Student: Which surface of the target does the binder cover?

Tutor: A mostly helical face of a DUF309 domain-containing protein from Bacteriovoracales, where aromatic side chains lie among charged ones.

Student: The target sequence is: MTSKYYYGQFTEEHLKLLKTGISLYNEEKFWECHEEVEDLWLADYGDDARYVYWVVIQVATSLYHYLDDNLNGAEGMIRKAKRKLEICEKKNVETELLYKYLSWEKFKKIIRKIPEKSKIEDYNELYSFKFKNPNHWDKL

The starting design, a 65-residue minibinder with three helices, is: MRRRRRARIRRRFERKLRRLLRRNPDAFLRLFAELTGDDPTGMSIDEILKQLVALFFELFYDPPR

This is the structural model for those sequences.
């Protein structure tokens, strides 16, 4: 089925491909999530919608560092993720699919609450966040 | 400990990039040009891979401060 969105927007196909990565994220397998979604990013060369994949990669890697007690790594990655969120907004990548299936409003809010200069406990809420269970996504 | 883990992660990025090169050489070269702004003409594959691995490490694992 052909997407109703423009090239460069986040579509049903992107969401379908992202399903495995989101499942890994929810299982707190952050390095595995990183590896899975990085492969999607590599395959989607030239597509602005891959900035969504980039956000997921960088947040998962930030939490990987968080669990490794590496604040500098966690902070650096979350700073990059914030910039990718801005790019998603500026380039009109975002579609209703992100809000409906990926809790995108809450996800962005939690990320943006983390201050530029942070402490490890500032990541506790992000660590607790889970995406909606991909096994319950309708029609995908 | 961290040096050995970093070396393993760099090797993983290299394996992914070599896979891309095998499957789609044009996409591999365009990725280099996109990320660096440089023309890969005249560069060896090893030179290109070394730069891409360093960029992937910074972009997807552990950025400089």
């Amino acid at each position: 089925m052909t997407s109703k969105y423009y090239y460069g927007q986040f579509t049903e196909e992107h969401l379908k491909l992202l399903k495995t990565g989101i499942s890994l994220y929810n299982e707190e397998k952050f390095w595995e999530c990183h590896e899975e979604v990085e492969d999607l990013w590599l395959a989607d060369y030239g597509d602005d919608a891959r900035y969504v994949y980039w956000v997921v990669i960088q947040v998962a890697t930030s939490l990987y560092h968080y669990l490794d007690d590496n604040l500098n790594g966690a902070e650096g990655m979350i700073r990059k993720a914030k910039r990718k969120l801005e790019i998603c907004e500026k380039k009109n990548v975002e579609t209703e699919l992100l809000y409906k299936y990926l809790s995108w409003e809450k996800f962005k809010k939690i990320i943006r609450k983390i201050p530029e200069k942070s402490k490890i406990e500032d990541y506790n809420e992000l660590y607790s966040f889970k995406f909606k269970n991909p096994n319950h996504w309708d029609k995908l | 400990m961290r040096r050995r883990r970093r070396a393993r992660i760099r090797r993983r990025f290299e394996r992914k990039l070599r896979r891309l090169l095998r499957r789609n050489p044009d996409a591999f070269l365009r990725l280099f040009a996109e990320l660096t702004g440089d023309d890969p003409t005249g560069m060896s594959i090893d030179e290109i891979l070394k730069q891409l691995v360093a960029l992937f490490f910074e972009l997807f694992y552990d950025p400089p401060r």

How do we know what a mutation does?

Tutor: Structures and outcomes alike are computed, not measured, so each effect is inferred from a predicted complex. Every variant is built on the running best and compared with it.

Student: Take arginine in place of the binder's Glu58, which grazes the target's Met77 and Lys80 from helix 3. Is this variant a weaker or stronger partner?

Tutor: Weaker, the prediction says, with no reliable binding pose. Reversing the charge near the target's Lys80 may cause repulsion.

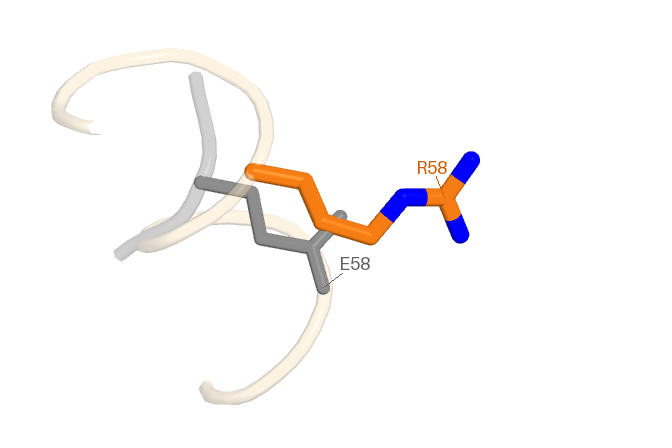
Arginine in place of Glu58, laid onto the earlier pose, with no target residue near enough to draw; close-ups show old side chains gray, new ones orange and target residues blue. Throughout, dashed lines are the polar contacts of just the one model drawn; some don't hold up in repeat predictions, and the text doesn't count them.

Student: Might asparagine in place of Arg2, which brushes the target's Asp68 and Asn70 from helix 1, bind more poorly?

Tutor: Yes, poorer binding is expected, and the pose is uncertain. Even a glancing positive charge may help beside the target's Asp68.

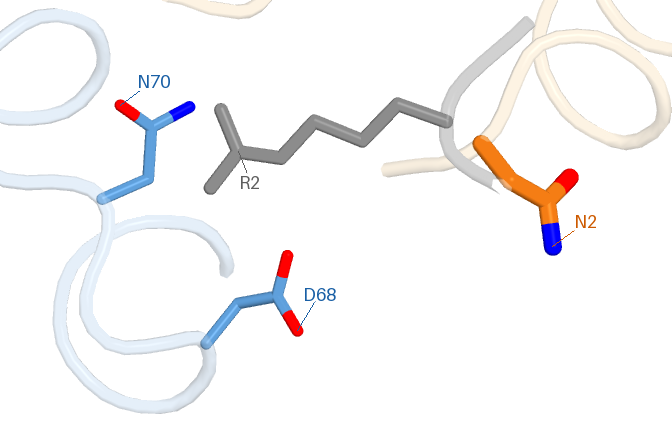
Asparagine in place of Arg2, with target Asp68 and Asn70.

Student: Try glutamate in place of Arg30, alanine in place of Leu59 and leucine in place of Phe60. Arg30, on helix 2, lies against the target's Tyr45; Leu59 meets target Trp54, and Phe60 target Trp41, Trp54 and Ile57. Is binding preserved, improved or reduced?

Tutor: Predicted binding is reduced, with no settled pose. Smaller side chains may underfill the aromatic patch, though no single mutation can be blamed.

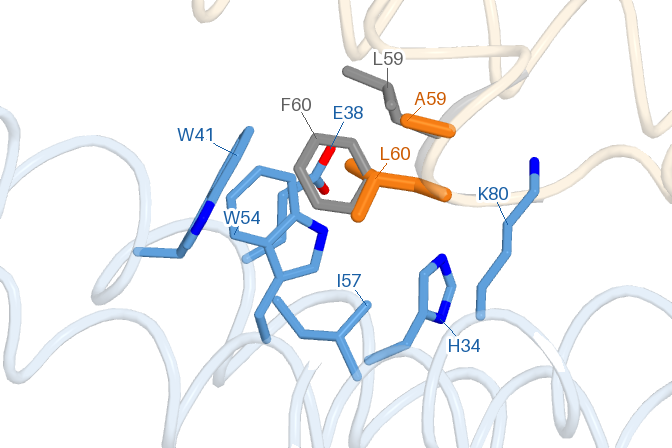
Leucine in place of Phe60 and alanine in place of Leu59, with target Trp41, Trp54 and Ile57.

Student: What about tyrosine in place of Leu20, which skims the target's Leu42, with isoleucine in place of Arg30 and phenylalanine in place of Glu58? Tighter or looser?

Tutor: Looser, as modelled, and without a dependable pose. Extra hydrophobic surface at these margins brings no evident benefit, and the contacts don't say why.

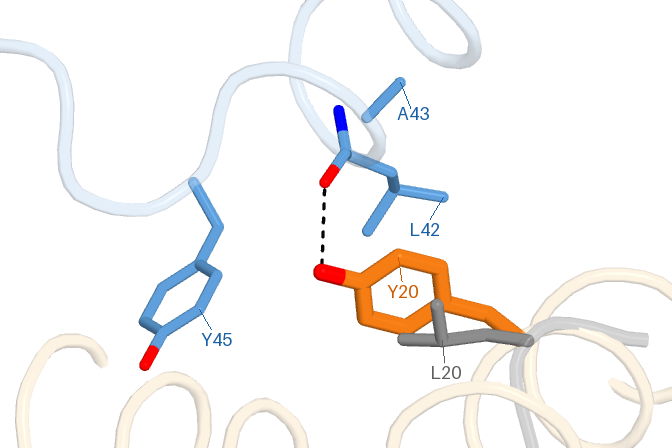
Tyrosine in place of Leu20, with target Leu42, Ala43 and Tyr45.

Student: Phe13, on helix 1, rests against the target's His34 and Glu38. Sort leucine in place of Phe13: stronger binder, weaker binder or no change?

Tutor: A weaker binder is predicted, its placement unclear. Leucine probably cannot match a flat ring against the histidine.

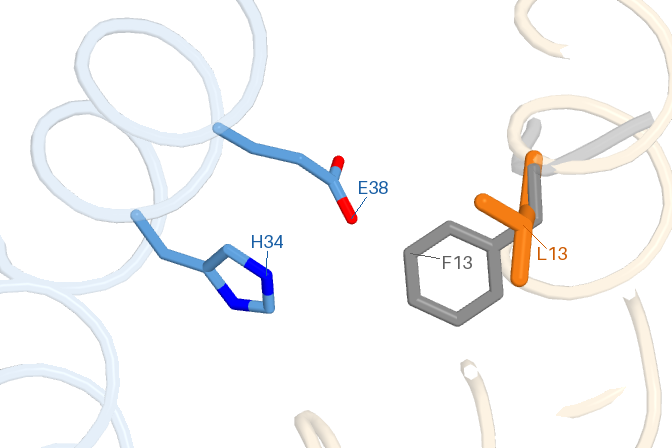
Leucine in place of Phe13, with target His34 and Glu38.

Student: Give me a call on isoleucine in place of Phe13, leucine in place of Phe60 and valine in place of Pro63, a loop residue against the target's Gly76, Met77 and Lys80. Keep, cut or indifferent?

Tutor: Cut; predicted binding worsens and no clear pose emerges. Losing two aromatic rings is a plausible cause, but the valine could contribute.

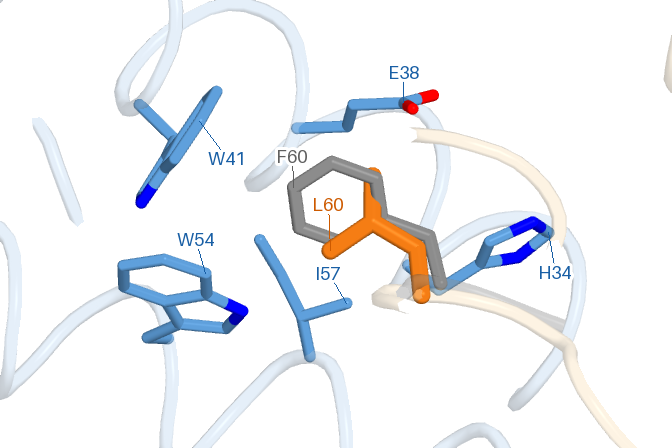
Leucine in place of Phe60, with target His34, Trp41, Trp54 and Ile57.

Student: Does tyrosine in place of Phe13, again beside the target's His34 and Glu38, make a weaker or stronger partner?

Tutor: Stronger, the prediction says, so this becomes the running best. Tyr13 keeps both packing contacts and adds a hydrogen bond to the target's His34. A ring with a hydroxyl seems to suit these polar neighbours.

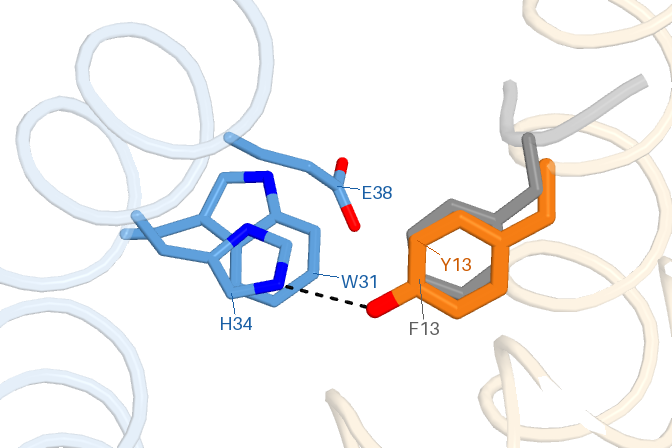
Tyrosine in place of Phe13, with target Trp31, His34 and Glu38.

Student: Consider serine in place of Arg2, glutamate in place of Arg5 and tyrosine in place of Phe56. Both arginines now form salt bridges with the target's Asp68, while Phe56, on helix 3, contacts target Glu38, Trp41 and Leu42. Might binding be poorer?

Tutor: Yes, far poorer binding is expected, with no trustworthy pose. Trading two positive charges for a serine and an acid near the target's Asp68 looks costly. The tyrosine cannot be judged separately.

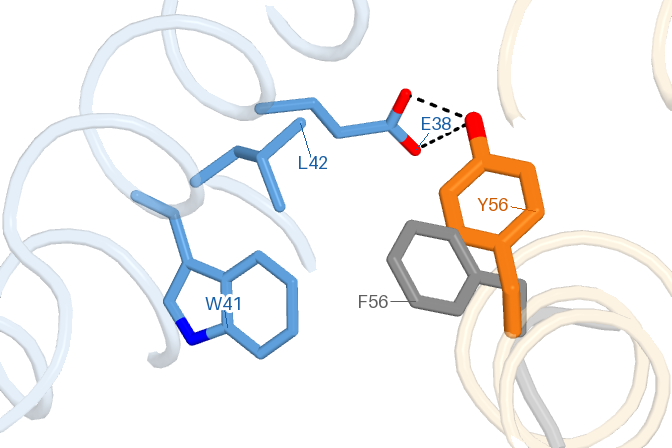
Tyrosine in place of Phe56, with target Glu38, Trp41 and Leu42.

Student: Tyr61, on helix 3, nestles against the target's Trp31, Tyr64 and His65. Does alanine in place of Tyr61 preserve, improve or reduce binding?

Tutor: It sharply reduces predicted binding and leaves the pose unresolved. This design apparently relies on that ring's packing, which a methyl group cannot supply.

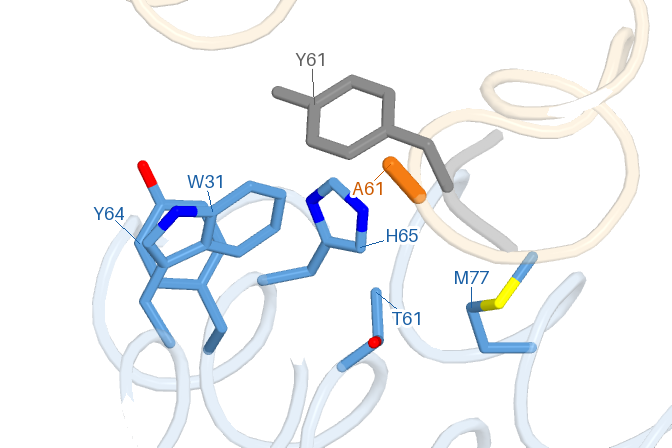
Alanine in place of Tyr61, with target Trp31, Tyr64 and His65.

Student: Take histidine in place of Met1, leucine in place of Arg30 and tyrosine in place of Phe60. Met1 has no lasting contact, Arg30 still meets the target's Tyr45, and Phe60 its aromatic patch. Tighter or looser?

Tutor: Much looser, as modelled, with no firm pose. A hydroxyl may fit badly in the hydrophobic site around Phe60, though that mutation isn't isolated.

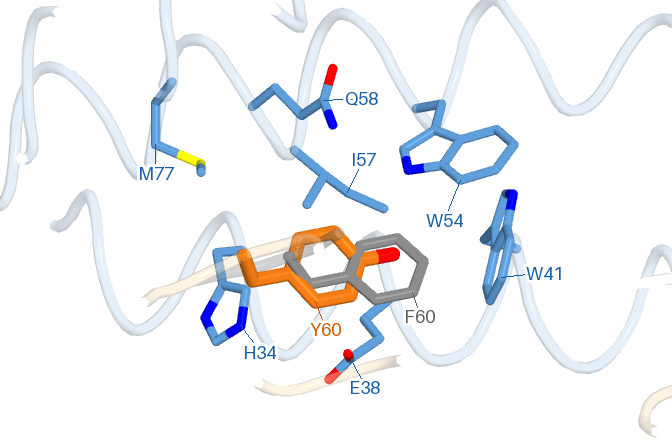
Tyrosine in place of Phe60, with target Trp41, Trp54 and Ile57.

Student: Sort glycine in place of Arg30, isoleucine in place of Ala54 and glutamate in place of Leu59. Arg30 touches the target's Tyr45, the binder's Ala54 has no regular partner, and Leu59 lies on target Trp54. Stronger, weaker or no change?

Tutor: A far stronger binder is predicted, and all three mutations enter the running best. Glu59 still packs against the target's Trp54, hydrogen-bonds to it and Gln58, and forms salt bridges with target Lys80 and Lys84. Gly30 only grazes the target's Tyr45, and Ile54 makes no steady contact. An acid meeting two lysines is the likeliest explanation, although the mutations come together.

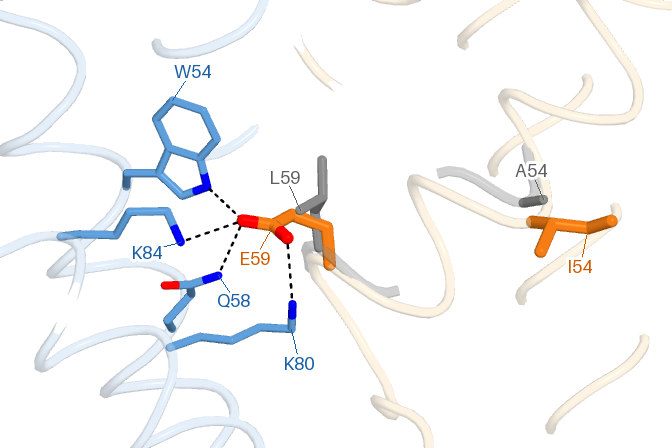
Glutamate in place of Leu59 and isoleucine in place of Ala54, with target Trp54, Gln58, Lys80 and Lys84.

Student: Keep, cut or indifferent on glutamine in place of Arg12, alanine in place of Leu55 and tyrosine in place of Phe56? Arg12, on helix 1, pairs with the target's Glu35, Leu55 has no consistent contact, and Phe56 meets target Trp41 and Leu42.

Tutor: Keep; predicted binding improves, making this the running best. Gln12 hydrogen-bonds to the target's Glu35, and Ala55 stays out of contact. Tyr56 packs against target Trp41 and Glu38 and hydrogen-bonds to the latter, while Tyr13 loses a bond it had gained to that acid. The new hydroxyl may help, which would suggest its earlier companions caused that loss, but it is never tested alone.

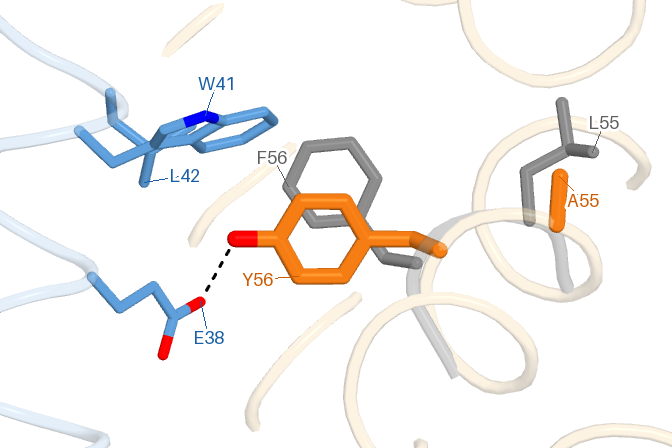
Tyrosine in place of Phe56 and alanine in place of Leu55, with target Glu38, Trp41 and Leu42.

Student: Try lysine in place of Arg5, serine in place of Gly30 and alanine in place of Glu59. Arg5 engages the target's Tyr64 and Asp68, Gly30 skims its Tyr45, and Glu59 has that polar network. Weaker or stronger?

Tutor: Weaker, the prediction says. Ser30 packs against the target's Tyr45, but Lys5 keeps only the bond to target Tyr64, and Ala59 only a backbone bond to target Gln58. The missing salt bridges probably outweigh the added packing.

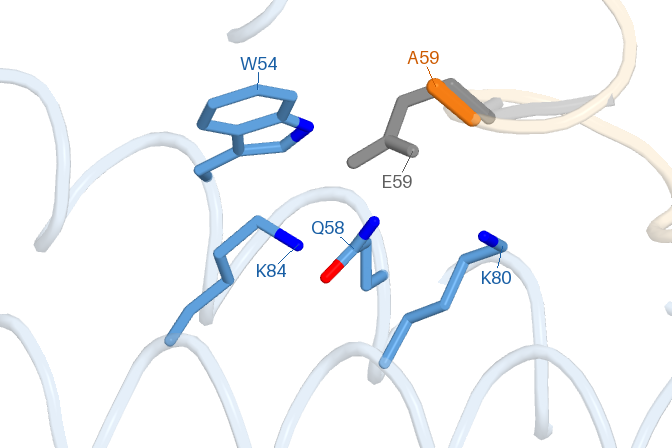
Alanine in place of Glu59, with target Trp54, Gln58, Lys80 and Lys84.

Student: Might isoleucine in place of Ala27, arginine in place of Tyr56 and isoleucine in place of Phe60 bind more poorly? Ala27, on helix 2, touches the target's Tyr45, and both rings lean on target Trp41.

Tutor: Yes, much poorer binding is expected, with no credible pose. Removing both rings may strip the packing around that tryptophan, though crowding at position 27 is also possible.

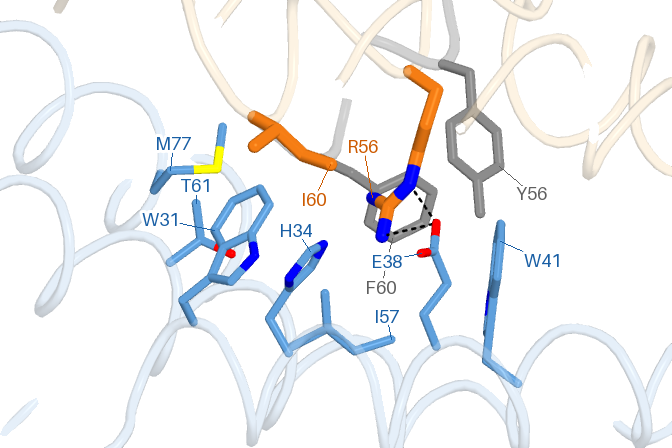
Isoleucine in place of Phe60 and arginine in place of Tyr56, with target Glu38, Trp41 and Ile57.

Student: Now combine alanine in place of Tyr61, serine in place of Pro63 and glutamine in place of Arg65. Tyr61 has its three aromatic partners, Pro63 covers the target's Gly76 and Met77, and Arg65, at the tail, engages target Asn72 and Glu75. Preserved, improved or reduced?

Tutor: Predicted binding is about preserved, and the running best stays. Ala61 retains only a backbone bond to the target's His65, Ser63 bonds to the backbone of target Asn72, and Gln65 disengages. Both salt bridges to target Asp68 also vanish, while the binder's Met1 and Arg5 pack against target Trp31 and Tyr64. That packing or the strengthened interface elsewhere may compensate, so the need for Tyr61 seems to depend on context.

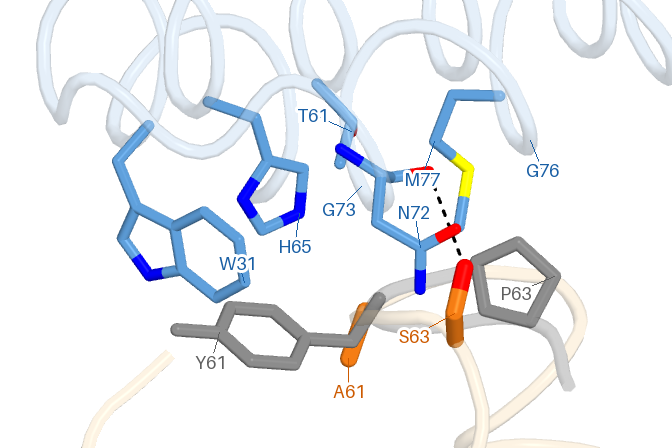
Alanine in place of Tyr61 and serine in place of Pro63, with target Trp31, His65, Asn72 and Met77.

Student: Take tyrosine in place of Arg5, glutamate in place of Lys16 and glutamine in place of Glu59. Their present salt bridges go to the target's Asp68, its Glu38 and Asp39, and its two lysines, respectively. Tighter or looser?

Tutor: Far looser, as modelled, and the pose is lost. All three complementary charges disappear, and the binder's Glu16 would probably repel the target's acids.

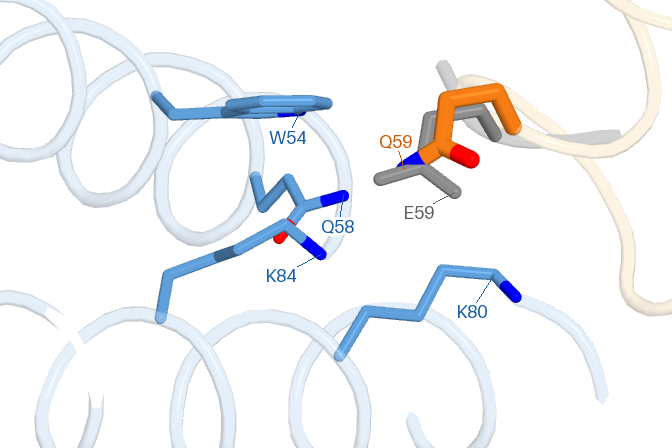
Glutamine in place of Glu59, with target Trp54, Gln58, Lys80 and Lys84.

Student: Sort tyrosine in place of Arg5, tyrosine in place of Lys16 and valine in place of Tyr61, affecting those same acidic partners and the target's Trp31, Tyr64 and His65. Stronger, weaker or no change?

Tutor: A much weaker binder is predicted. Tyr5 finds no stable partner, Tyr16 rests on the target's Leu42, and Val61 packs only against target Trp31. Arg2 also releases target Asp68. Hydrophobic contact seemingly cannot replace these charge pairs, though the smaller residue at 61 may share the blame.

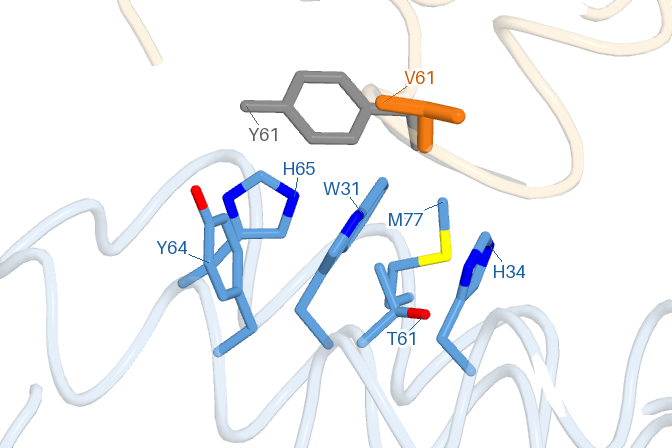
Valine in place of Tyr61, with target Trp31, Tyr64 and His65.

Student: Keep, cut or indifferent on lysine in place of Glu34, serine in place of Leu35 and asparagine in place of Glu59? All three binder residues touch the target's Trp54, and Glu34, on helix 2, also pairs with target Arg50.

Tutor: Cut; predicted binding worsens greatly, with no convincing pose. Likely causes are a lysine facing the target's Arg50, less cover for its Trp54 and no acid for its lysines.

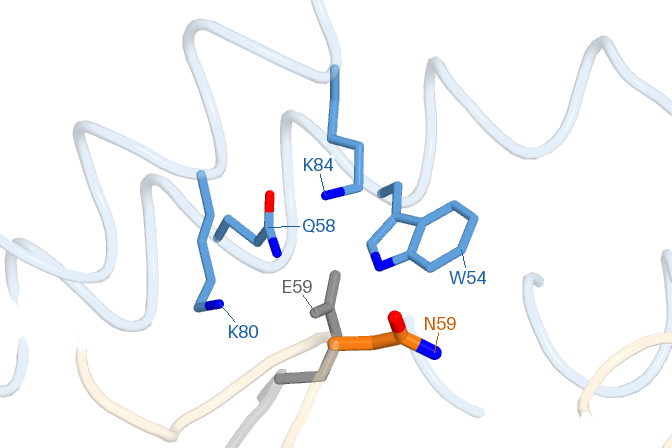
Asparagine in place of Glu59, with target Trp54, Gln58, Lys80 and Lys84.

Student: Which design is best overall?

Tutor: The one carrying Gln12, Tyr13, Gly30, Ile54, Ala55, Tyr56 and Glu59. It is predicted to bind far better than the start, with a confidently modelled interface. Its sequence is: MRRRRRARIRRQYERKLRRLLRRNPDAFLGLFAELTGDDPTGMSIDEILKQLVIAYFEEFYDPPR

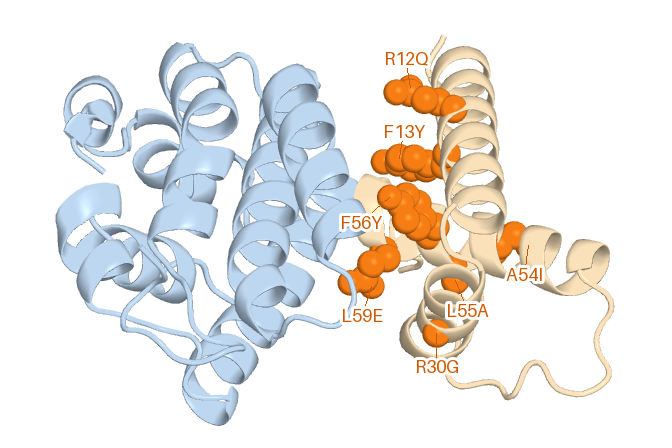
The final complex, with the target pale blue, the binder pale orange and side chains that differ from the start as orange spheres.

Student: So what does this target want from a binder?

Tutor: The predictions favor aromatic packing bordered by matched charges. On the binder, that means phenylalanine at 60 against the target's Trp41, Trp54 and Ile57, tyrosine at 13 for target His34, and probably tyrosine at 56 for target Glu38. Tyr61 is worth retaining, though one variant manages without it.

They also favor acids at binder position 59, facing the target's Lys80 and Lys84, and at 34, facing its Arg50. Positive side chains suit binder positions 2 and 5, near target Asp68, and 16, near target Glu38 and Asp39. Avoid reversing or removing those charges, or putting aliphatic residues at 13 or 60. Only the preference at 13 is directly established by several single mutations; much of the rest is inferred from combinations.